Substitutions in an antibody Fv against a DUF3489 domain-containing protein

The target was a DUF3489 domain-containing protein from Sphingomonadales: MTKQTDTAAAPKRETKINKVVALLKRKQGATLDDMVKATGWLPHTARAAMTGLKKKGHTIERDTRGEVSCYHITKSA

Starting Fv (chains numbered sequentially, H: heavy, L: light, target residues unprefixed): VH: EVQLVESGGGLVQPGGSLRLSCAASGYIDTRYLVHWVRQAPGKGLEWIGGIESRNGKTIFSPKFKGRFTISADTSKNTAYLQMNSLRAEDTAVYYCARGFEDGSLRYWGQGTLVTVSS VL: DIQMTQSPSSLSASVGDRVTITCRASSSNIGGGLHWYQQKPGKAPKLLIYSDDELASGVPSRFSGSRSGTDFTLTISSLQPEDFATYYCQQLDLDTEELTFGQGTKVEIK

Folding the sequences together gives this model.
């Protein structure tokens, strides 16, 4: 069944790293451009963020779709 | 092996301008930033900013935005730091460094001394 | 803005001593982990440890790094004469995209 429109709860501020984690957990994962677009980061910052996630215990796998790398969290910390 | 050489340092009067160059040789990966870092005599390292040469996008420490600009010429494998309205506290050794995907600065030049004095 | 607090600011030690230097980040919102540099007088900094605990190429195995939460440690297991230098930590702030260095730790001969 469809969606909910209730917005009574106070909004929580979503950090840029949490946006990236959410993208990486999607079934389709995320490209570097997806992460850049969602955060406004430079590409190098997105790469460094993924390295930091790995150091925190996340497993991130890279796959290639055509000429573009796609990244997935396959195991959360 | 990547080698970085800074040039353009020297003596300049307060209020003056100076352009530093960071020439790179060897394997160059333009996905990673070229950074400028300075060190005043007897002081620690201070990050100024960086540039992703392939797209010309820059990031800056807020302290230097407006007085300093960073540019790059990919055909010459060279990055530039333009410094304007120089002050005595800008006296430092200026390093360029090339970043890597983890945010580390893996290759450093030898530094070029800028002295701002009347 | 993430602040990096290095401690101690200086220390004196003898050849053969075990040396520990600490960096504390004010937030865990850093990218790529924490990096360590060695700088000798008149020379450019040199990357020593990257991403918390990875040894840079050509760096002796007596150097190691570790992380516990937002506390980062550089250890020299047996100090050698060539290790007398100043050490800096560095991180990338994921909110601002700014790089920040610690204030430095000068390791001097006792």
């Amino acid at each position: 069944m469809t969606k909910q429109t209730d917005t009574a709860a106070a909004p929580k501020r979503e950090t840029k790293i949490n946006k990236v984690v959410a993208l990486l957990k999607r079934k389709q994962g995320a490209t570097l451009d997806d992460m850049v677009k969602a955060t406004g980061w430079l590409p190098h910052t997105a790469r460094a963020a993924m390295t930091g996630l790995k150091k925190k215990g996340h497993t991130i796998e890279r796959d290639t779709r055509g000429e573009v790398s796609c990244y997935h969290i396959t195991k959360s910390a | 092996e990547v080698q970085l050489v800074e040039s353009g340092g020297g003596l300049v009067q307060p209020g003056g301008s100076l352009r530093l160059s960071c020439a790179a040789s060897g394997y160059i990966d333009t996905r990673y930033l070229v950074h400028w870092v300075r060190q005043a005599p007897g002081k620690g390292l201070e990050w100024i900013g960086g540039i992703e040469s392939r797209n010309g996008k820059t990031i800056f420490s807020p302290k230097f935005k407006g007085r300093f600009t960073i540019s790059a010429d990919t055909s010459k494998n060279t990055a530039y730091l333009q410094m304007n309205s120089l002050r005595a506290e800008d006296t430092a050794v200026y390093y360029c460094a090339r970043g890597f995907e983890d945010g580390s600065l893996r290759y450093w030049g030898q530094g070029t001394l800028v002295t701002v004095s009347s | 803005d993430i602040q990096m607090t290095q401690s101690p600011s200086s220390l004196s030690a003898s050849v053969g001593d075990r040396v520990t230097i600490t960096c504390r980040a004010s937030s865990s919102n850093i990218g790529g982990g924490l990096h360590w540099y060695q700088q000798k007088p008149g020379k450019a900094p040199k990357l020593l440890i990257y991403s918390d605990d990875e040894l840079a190429s050509g760096v002796p195995s007596r150097f190691s790094g570790s992380r516990s939460g937002t506390d980062f440690t550089l250890t020299i297991s047996s100090l050698q004469p060539e290790d007398f230098a100043t050490y800096y930590c560095q991180q990338l702030d994921l909110d601002t995209e700014e790089l920040t260095f610690g204030q430095g730790t000068k390791v001097e001969i006792k």

All structures and effects here came from computational predictions of the interface, not from measurement.

Round 1 changed H:leucine 33 to isoleucine and H:aspartate 102 to glutamate. The leucine had touched Leu42 and His44, the aspartate Thr51. For this variant, the predicted strength of binding shrank. H:Ile33 kept both contacts, and H:Glu102 reached Ala48 and hydrogen-bonded to Thr51. However, H:Glu101 lost Arg47 and Ala48, so the longer neighbor may have displaced the loop.

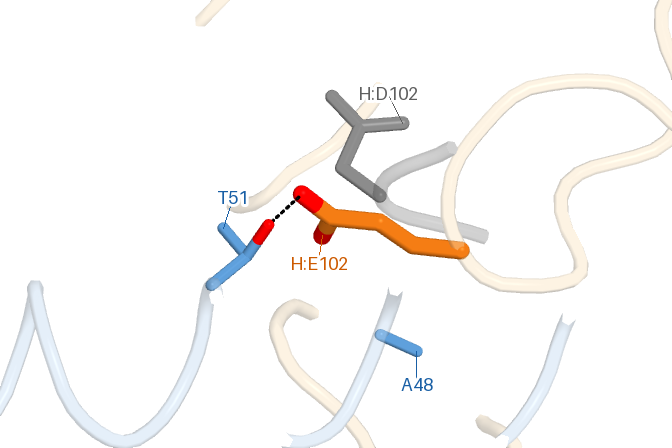
H:Asp102 to glutamate beside Ala48 and Thr51, with the old side chain gray, the new one orange and target residues blue. The close-ups each come from a single predicted structure, whose polar contacts are dashed; the description keeps to bonds found in a majority of the models.

Round 2 tried L:serine 28 to arginine and L:glutamate 97 to tyrosine. The serine's backbone had bonded to Lys56; the glutamate had rested against Trp41 and hydrogen-bonded to Thr45 and the Leu42 backbone. Binding dropped sharply, per the model. No reliable pose emerged, perhaps because tyrosine could not reproduce that network.

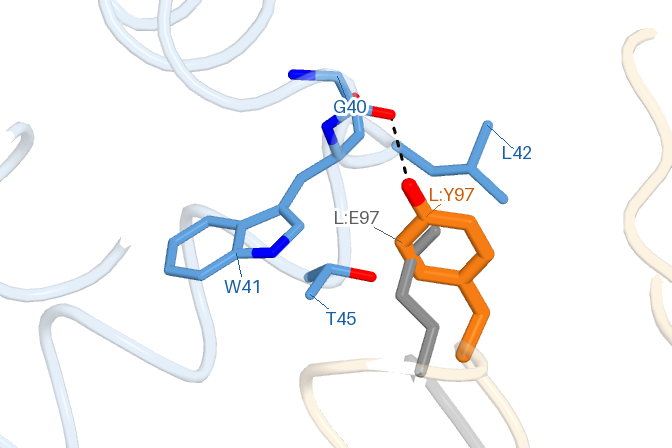
L:Glu97 to tyrosine, with Trp41, Leu42 and Thr45.

Round 3 changed L:isoleucine 30 to glutamate and L:glycine 31 to tyrosine in CDR-L1. The isoleucine had lacked a stable contact, and the glycine had grazed Ala48 and Ala49. Tighter binding was computed, and this variant became the parent. L:Tyr31 lay against Ile17, Gly52, Leu53 and Lys56, while L:Glu30 only brushed Lys56. The ring probably covered a largely nonpolar helical patch, outweighing contacts lost at Ala48 and Trp41, though neither substitution was tested alone.

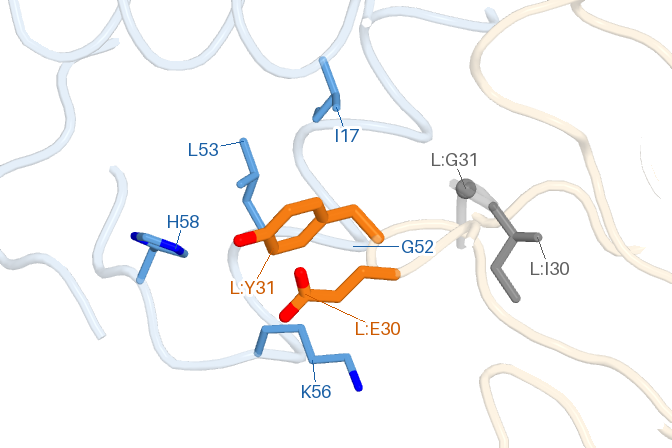
L:Gly31 to tyrosine and L:Ile30 to glutamate near Ile17, Gly52, Leu53 and Lys56, with the old binder overlaid on the new pose.

Round 4 changed H:glutamate 101 to isoleucine and L:tyrosine 31 to glutamine. The glutamate's backbone had bonded to Ala48 and Thr51, and the tyrosine had covered the Ile17 patch. Scoring suggested much poorer binding. The complex could not be placed reliably; losing the ring was one plausible cause.

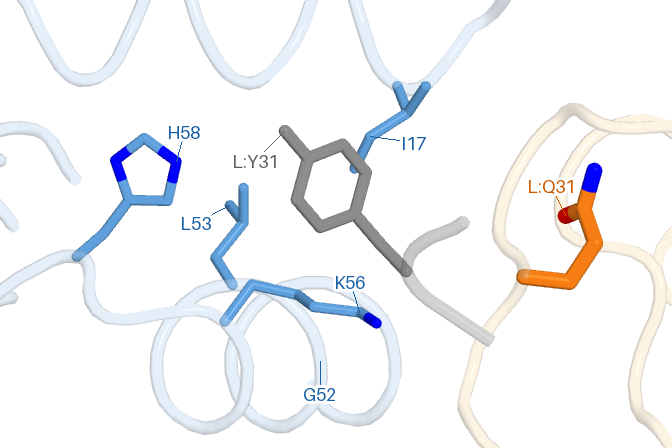
L:Tyr31 to glutamine, overlaid on the parent's pose near Ile17, Gly52, Leu53 and Lys56.

Round 5 changed H:lysine 57 to glutamine and L:aspartate 53 to alanine. The lysine had touched Leu42, and the aspartate had formed a salt bridge with Lys55. The predicted consequence was weakened binding. H:Gln57 still met Leu42, but L:Ala53 lost Lys55, which suggested that the lysine's amino group needed a polar partner there.

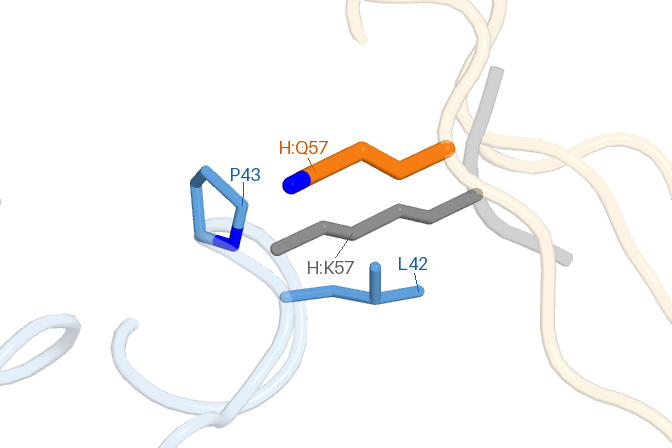
H:Lys57 to glutamine, with Leu42 and Pro43.

Round 6 changed H:arginine 31 to tyrosine and L:aspartate 53 to glutamine. The arginine had leaned on Arg47 despite their like charges, and the aspartate had paired with Lys55. The modelled strength of binding shrank. Neither replacement held a lasting contact, and a new salt bridge from H:Glu101 to Arg47 apparently did not compensate.

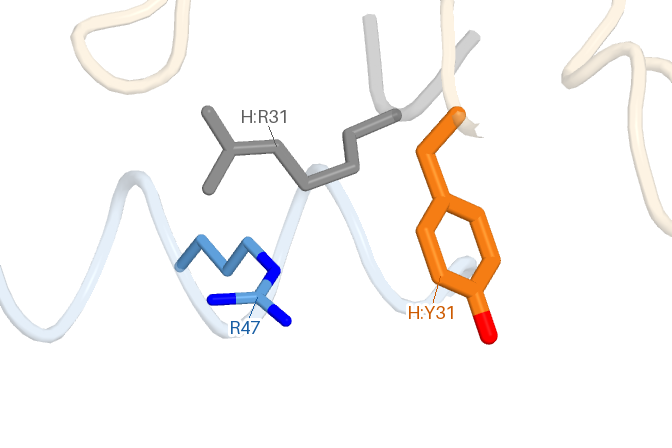
H:Arg31 to tyrosine, with Arg47.

Round 7 tried H:phenylalanine 100 to tyrosine and L:glutamate 30 to glutamine. The phenylalanine had made no consistent contact, and the glutamate had brushed Lys56. Binding held steady, per the model, and the parent was kept. H:Tyr100 grazed His44 and L:Gln30 grazed Lys56, both probably too lightly to matter.

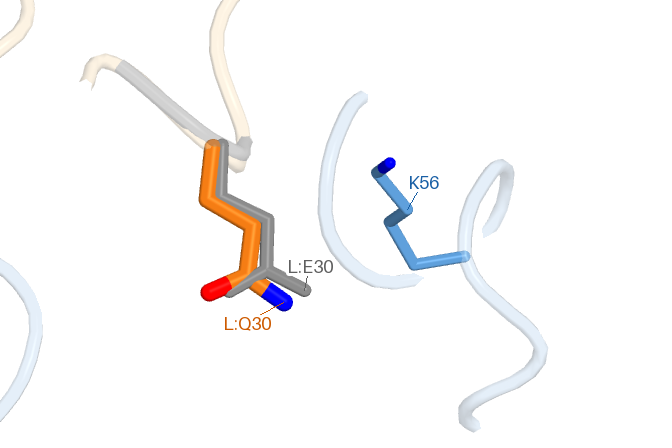
L:Glu30 to glutamine, with Lys56.

Round 8 changed H:aspartate 102 to threonine and L:glutamate 54 to tryptophan. The aspartate had skimmed Ala48 and Thr51, and the glutamate had formed a salt bridge with Lys55. Tighter binding was computed, making this the new parent. H:Thr102 settled against Thr51, L:Trp54 covered Thr51 and Lys55, and L:Glu30 engaged Lys56 more fully. With L:Asp53 still pairing with Lys55, added packing was plausibly worth more than another salt bridge.

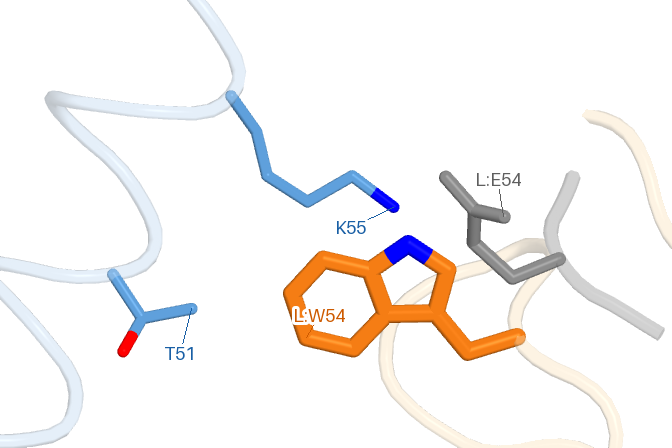
L:Glu54 to tryptophan, with Thr51 and Lys55.

Round 9 changed H:glutamate 52 to tyrosine and H:glutamate 101 to aspartate. The former had touched Pro43; the latter no longer had a stable contact. Scoring suggested poorer binding. H:Tyr52 still met Pro43 and H:Asp101 brushed Arg47 and Thr51, but the binder shifted, possibly to accommodate the ring.

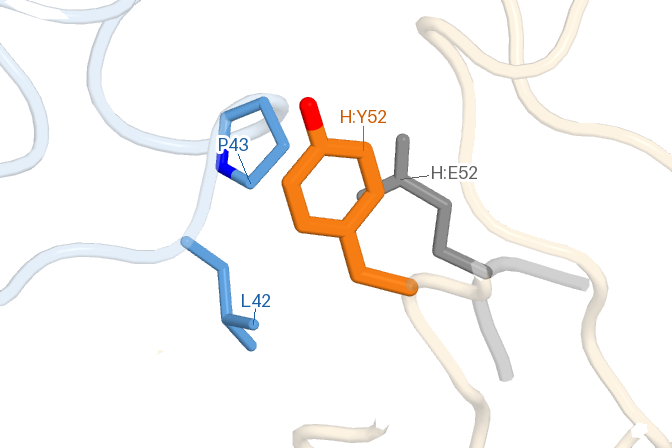
H:Glu52 to tyrosine, with Leu42 and Pro43.

Round 10 changed H:glutamate 101 to aspartate and L:glycine 33 to leucine. Neither had consistently touched the target. The predicted consequence was greatly weakened binding. Yet H:Asp101 met Arg47 and bonded to Ala48 through the backbone, and L:Leu33 met Thr51, Gly52 and Lys55. These added contacts did not explain the loss.

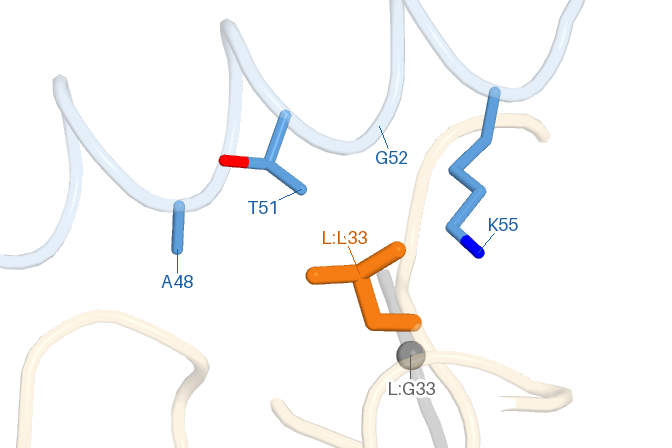
L:Gly33 to leucine, with Ala48, Thr51, Gly52 and Lys55.

Round 11 changed H:arginine 31 to tyrosine and L:tyrosine 31 to serine. They had rested on Arg47 and the Ile17 patch, respectively. The predicted strength of binding shrank greatly. H:Tyr31 lost Arg47, L:Ser31 only skimmed Ala48 and Gly52, and the pose moved. Serine was probably too small to span the patch.

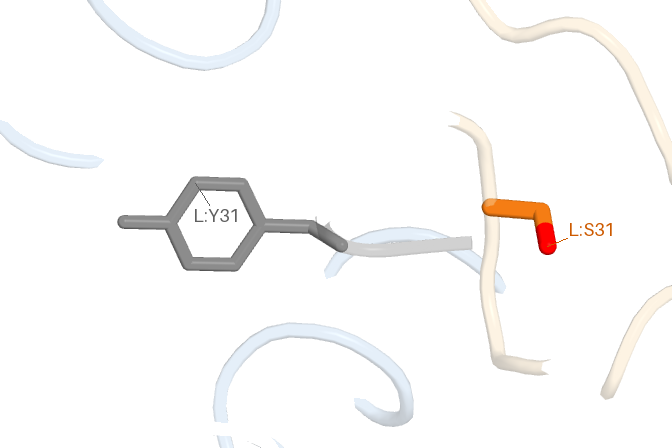
L:Tyr31 to serine, with the old binder overlaid on the new pose and no target residue near enough to draw.

Round 12 tried L:serine 51 to tyrosine and L:aspartate 53 to tyrosine. Both had held Lys55, by a backbone hydrogen bond and a salt bridge, respectively. Binding dropped steeply, per the model. L:Tyr51 lay against Gly52 and Lys55, and L:Tyr53 hydrogen-bonded to Lys55. Two more rings beside L:Trp54 may have crowded the site.

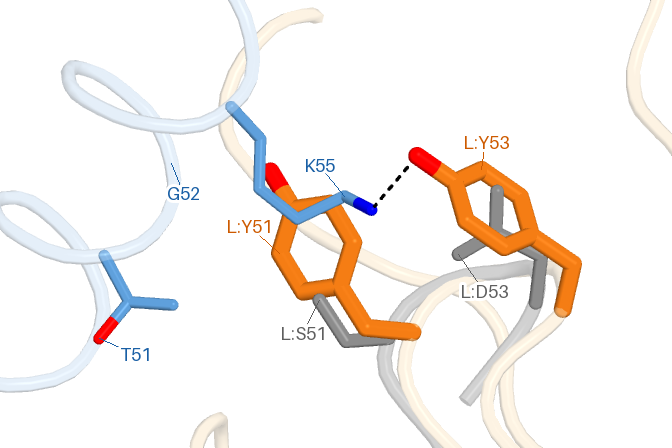
L:Ser51 and L:Asp53 to tyrosine, with Thr51, Gly52 and Lys55.

Round 13 changed L:aspartate 53 to asparagine and L:leucine 92 to methionine. The aspartate had paired with Lys55, and the leucine had touched His44. Essentially unaltered binding was computed, so the parent stayed. L:Asn53 hydrogen-bonded to Lys55, and L:Met92 reached His44 and Thr45. A short, neutral polar partner seemed adequate for Lys55, unless the methionine masked a cost.

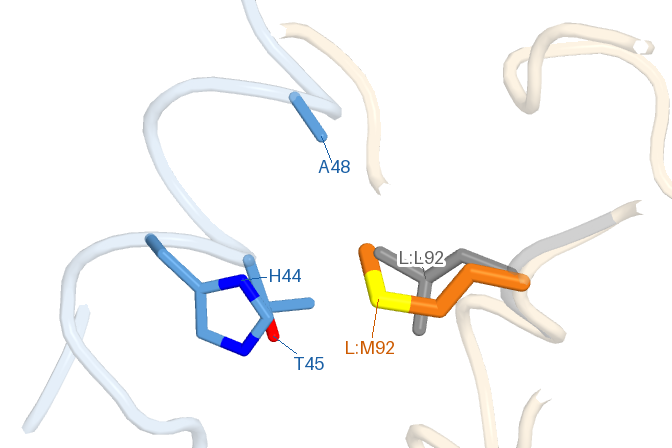
L:Leu92 to methionine, with His44, Thr45 and Ala48.

Round 14 changed H:arginine 31 to alanine and H:tyrosine 32 to asparagine. The arginine had leaned on Arg47, and the tyrosine had grazed His44. Scoring suggested far poorer binding. H:Ala31 only brushed His44, H:Asn32 had no lasting contact, and H:Thr102 and L:Leu92 lost their packing. The larger CDR-H1 side chains may have helped seat the other loops.

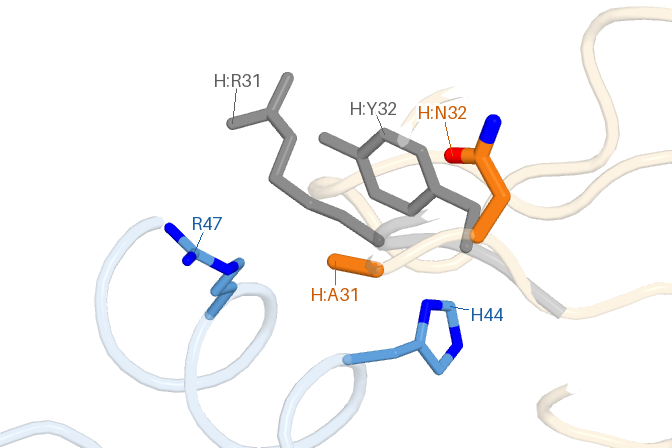
H:Arg31 to alanine and H:Tyr32 to asparagine, with His44 and Arg47.

Round 15 changed H:glutamate 52 to methionine and L:glutamate 97 to glutamine. The former had touched Pro43, the latter Trp41, Leu42 and Thr45. The predicted consequence was severely weakened binding. All those contacts survived, hydrogen bonds included, so they offered no explanation. Removing two negative charges facing a basic target may have contributed.

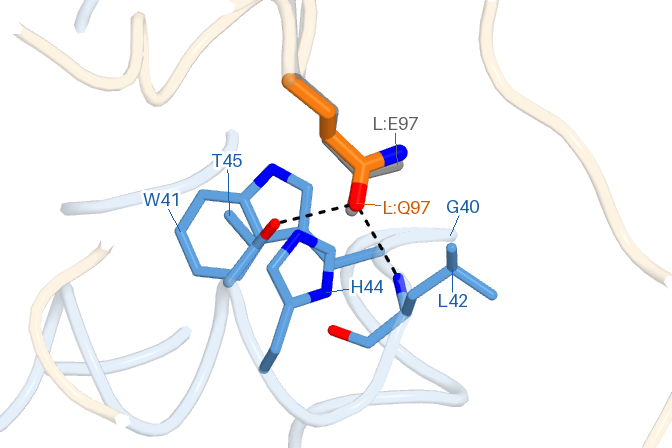
L:Glu97 to glutamine, with Trp41, Leu42 and Thr45.

Round 16 changed H:threonine 102 to lysine and L:serine 51 to asparagine. The threonine had rested on Thr51, and the serine's backbone had bonded to Lys55. The modelled strength of binding shrank drastically. No dependable pose was found; a long, positive side chain may have been unwelcome on the helix bearing Arg47 and Lys55.

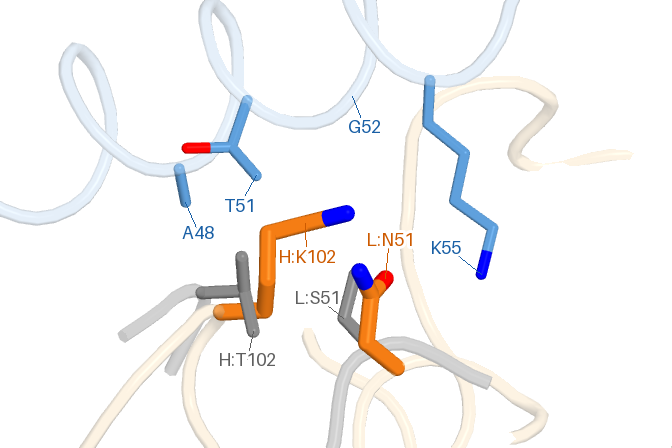
H:Thr102 to lysine and L:Ser51 to asparagine, with Ala48, Thr51, Gly52 and Lys55.

Round 17 tried H:arginine 31 to lysine and L:tyrosine 31 to phenylalanine. They had touched Arg47 and the Ile17 patch, respectively. Binding dropped, per the model. Both replacements kept the same partners, leaving the loss unexplained, though the arginine's guanidinium or the tyrosine's hydroxyl may have mattered.

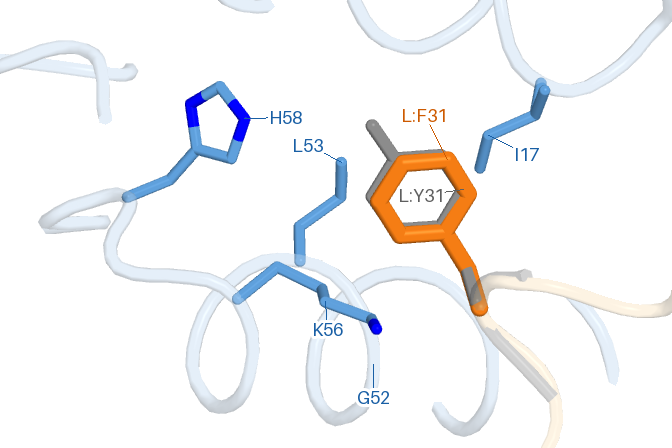
L:Tyr31 to phenylalanine, with Ile17, Gly52, Leu53 and Lys56.

The best design came from round 8. It carried L:Glu30, L:Tyr31, L:Trp54 and H:Thr102, had a confidently modelled interface, and was predicted to bind far better than the start: VH: EVQLVESGGGLVQPGGSLRLSCAASGYIDTRYLVHWVRQAPGKGLEWIGGIESRNGKTIFSPKFKGRFTISADTSKNTAYLQMNSLRAEDTAVYYCARGFETGSLRYWGQGTLVTVSS VL: DIQMTQSPSSLSASVGDRVTITCRASSSNEYGGLHWYQQKPGKAPKLLIYSDDWLASGVPSRFSGSRSGTDFTLTISSLQPEDFATYYCQQLDLDTEELTFGQGTKVEIK

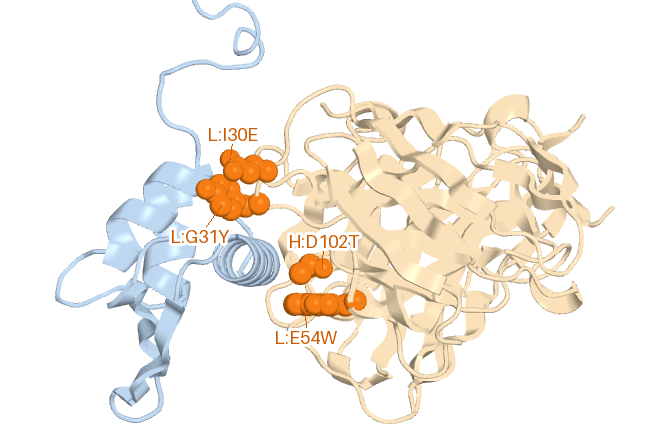
The final complex, with the target pale blue, the binder pale orange and side chains differing from the start as orange spheres.

Because substitutions came in pairs, preferences at single positions remained inferences. The predictions favored aromatic cover on the target's helices: L:Tyr31 over Ile17, Gly52, Leu53 and Lys56, and L:Trp54 over Thr51 and Lys55, with compact H:Thr102 alongside. They favored small L:Ser51 and a short polar residue, L:Asp53 or L:Asn53, at Lys55. L:Glu30 ended in a salt bridge with Lys56, although glutamine had been tolerated earlier. Along Trp41 to Arg47, they favored keeping acidic L:Glu97 and H:Glu52, nonpolar H:Leu33, and H:Arg31 despite its charge. They disfavored variants that replaced L:Tyr31, added bulk at L:Gly33 or L:Ser51, lengthened H:102, or neutralized H:Glu52 and L:Glu97 together, even when contacts were kept or gained.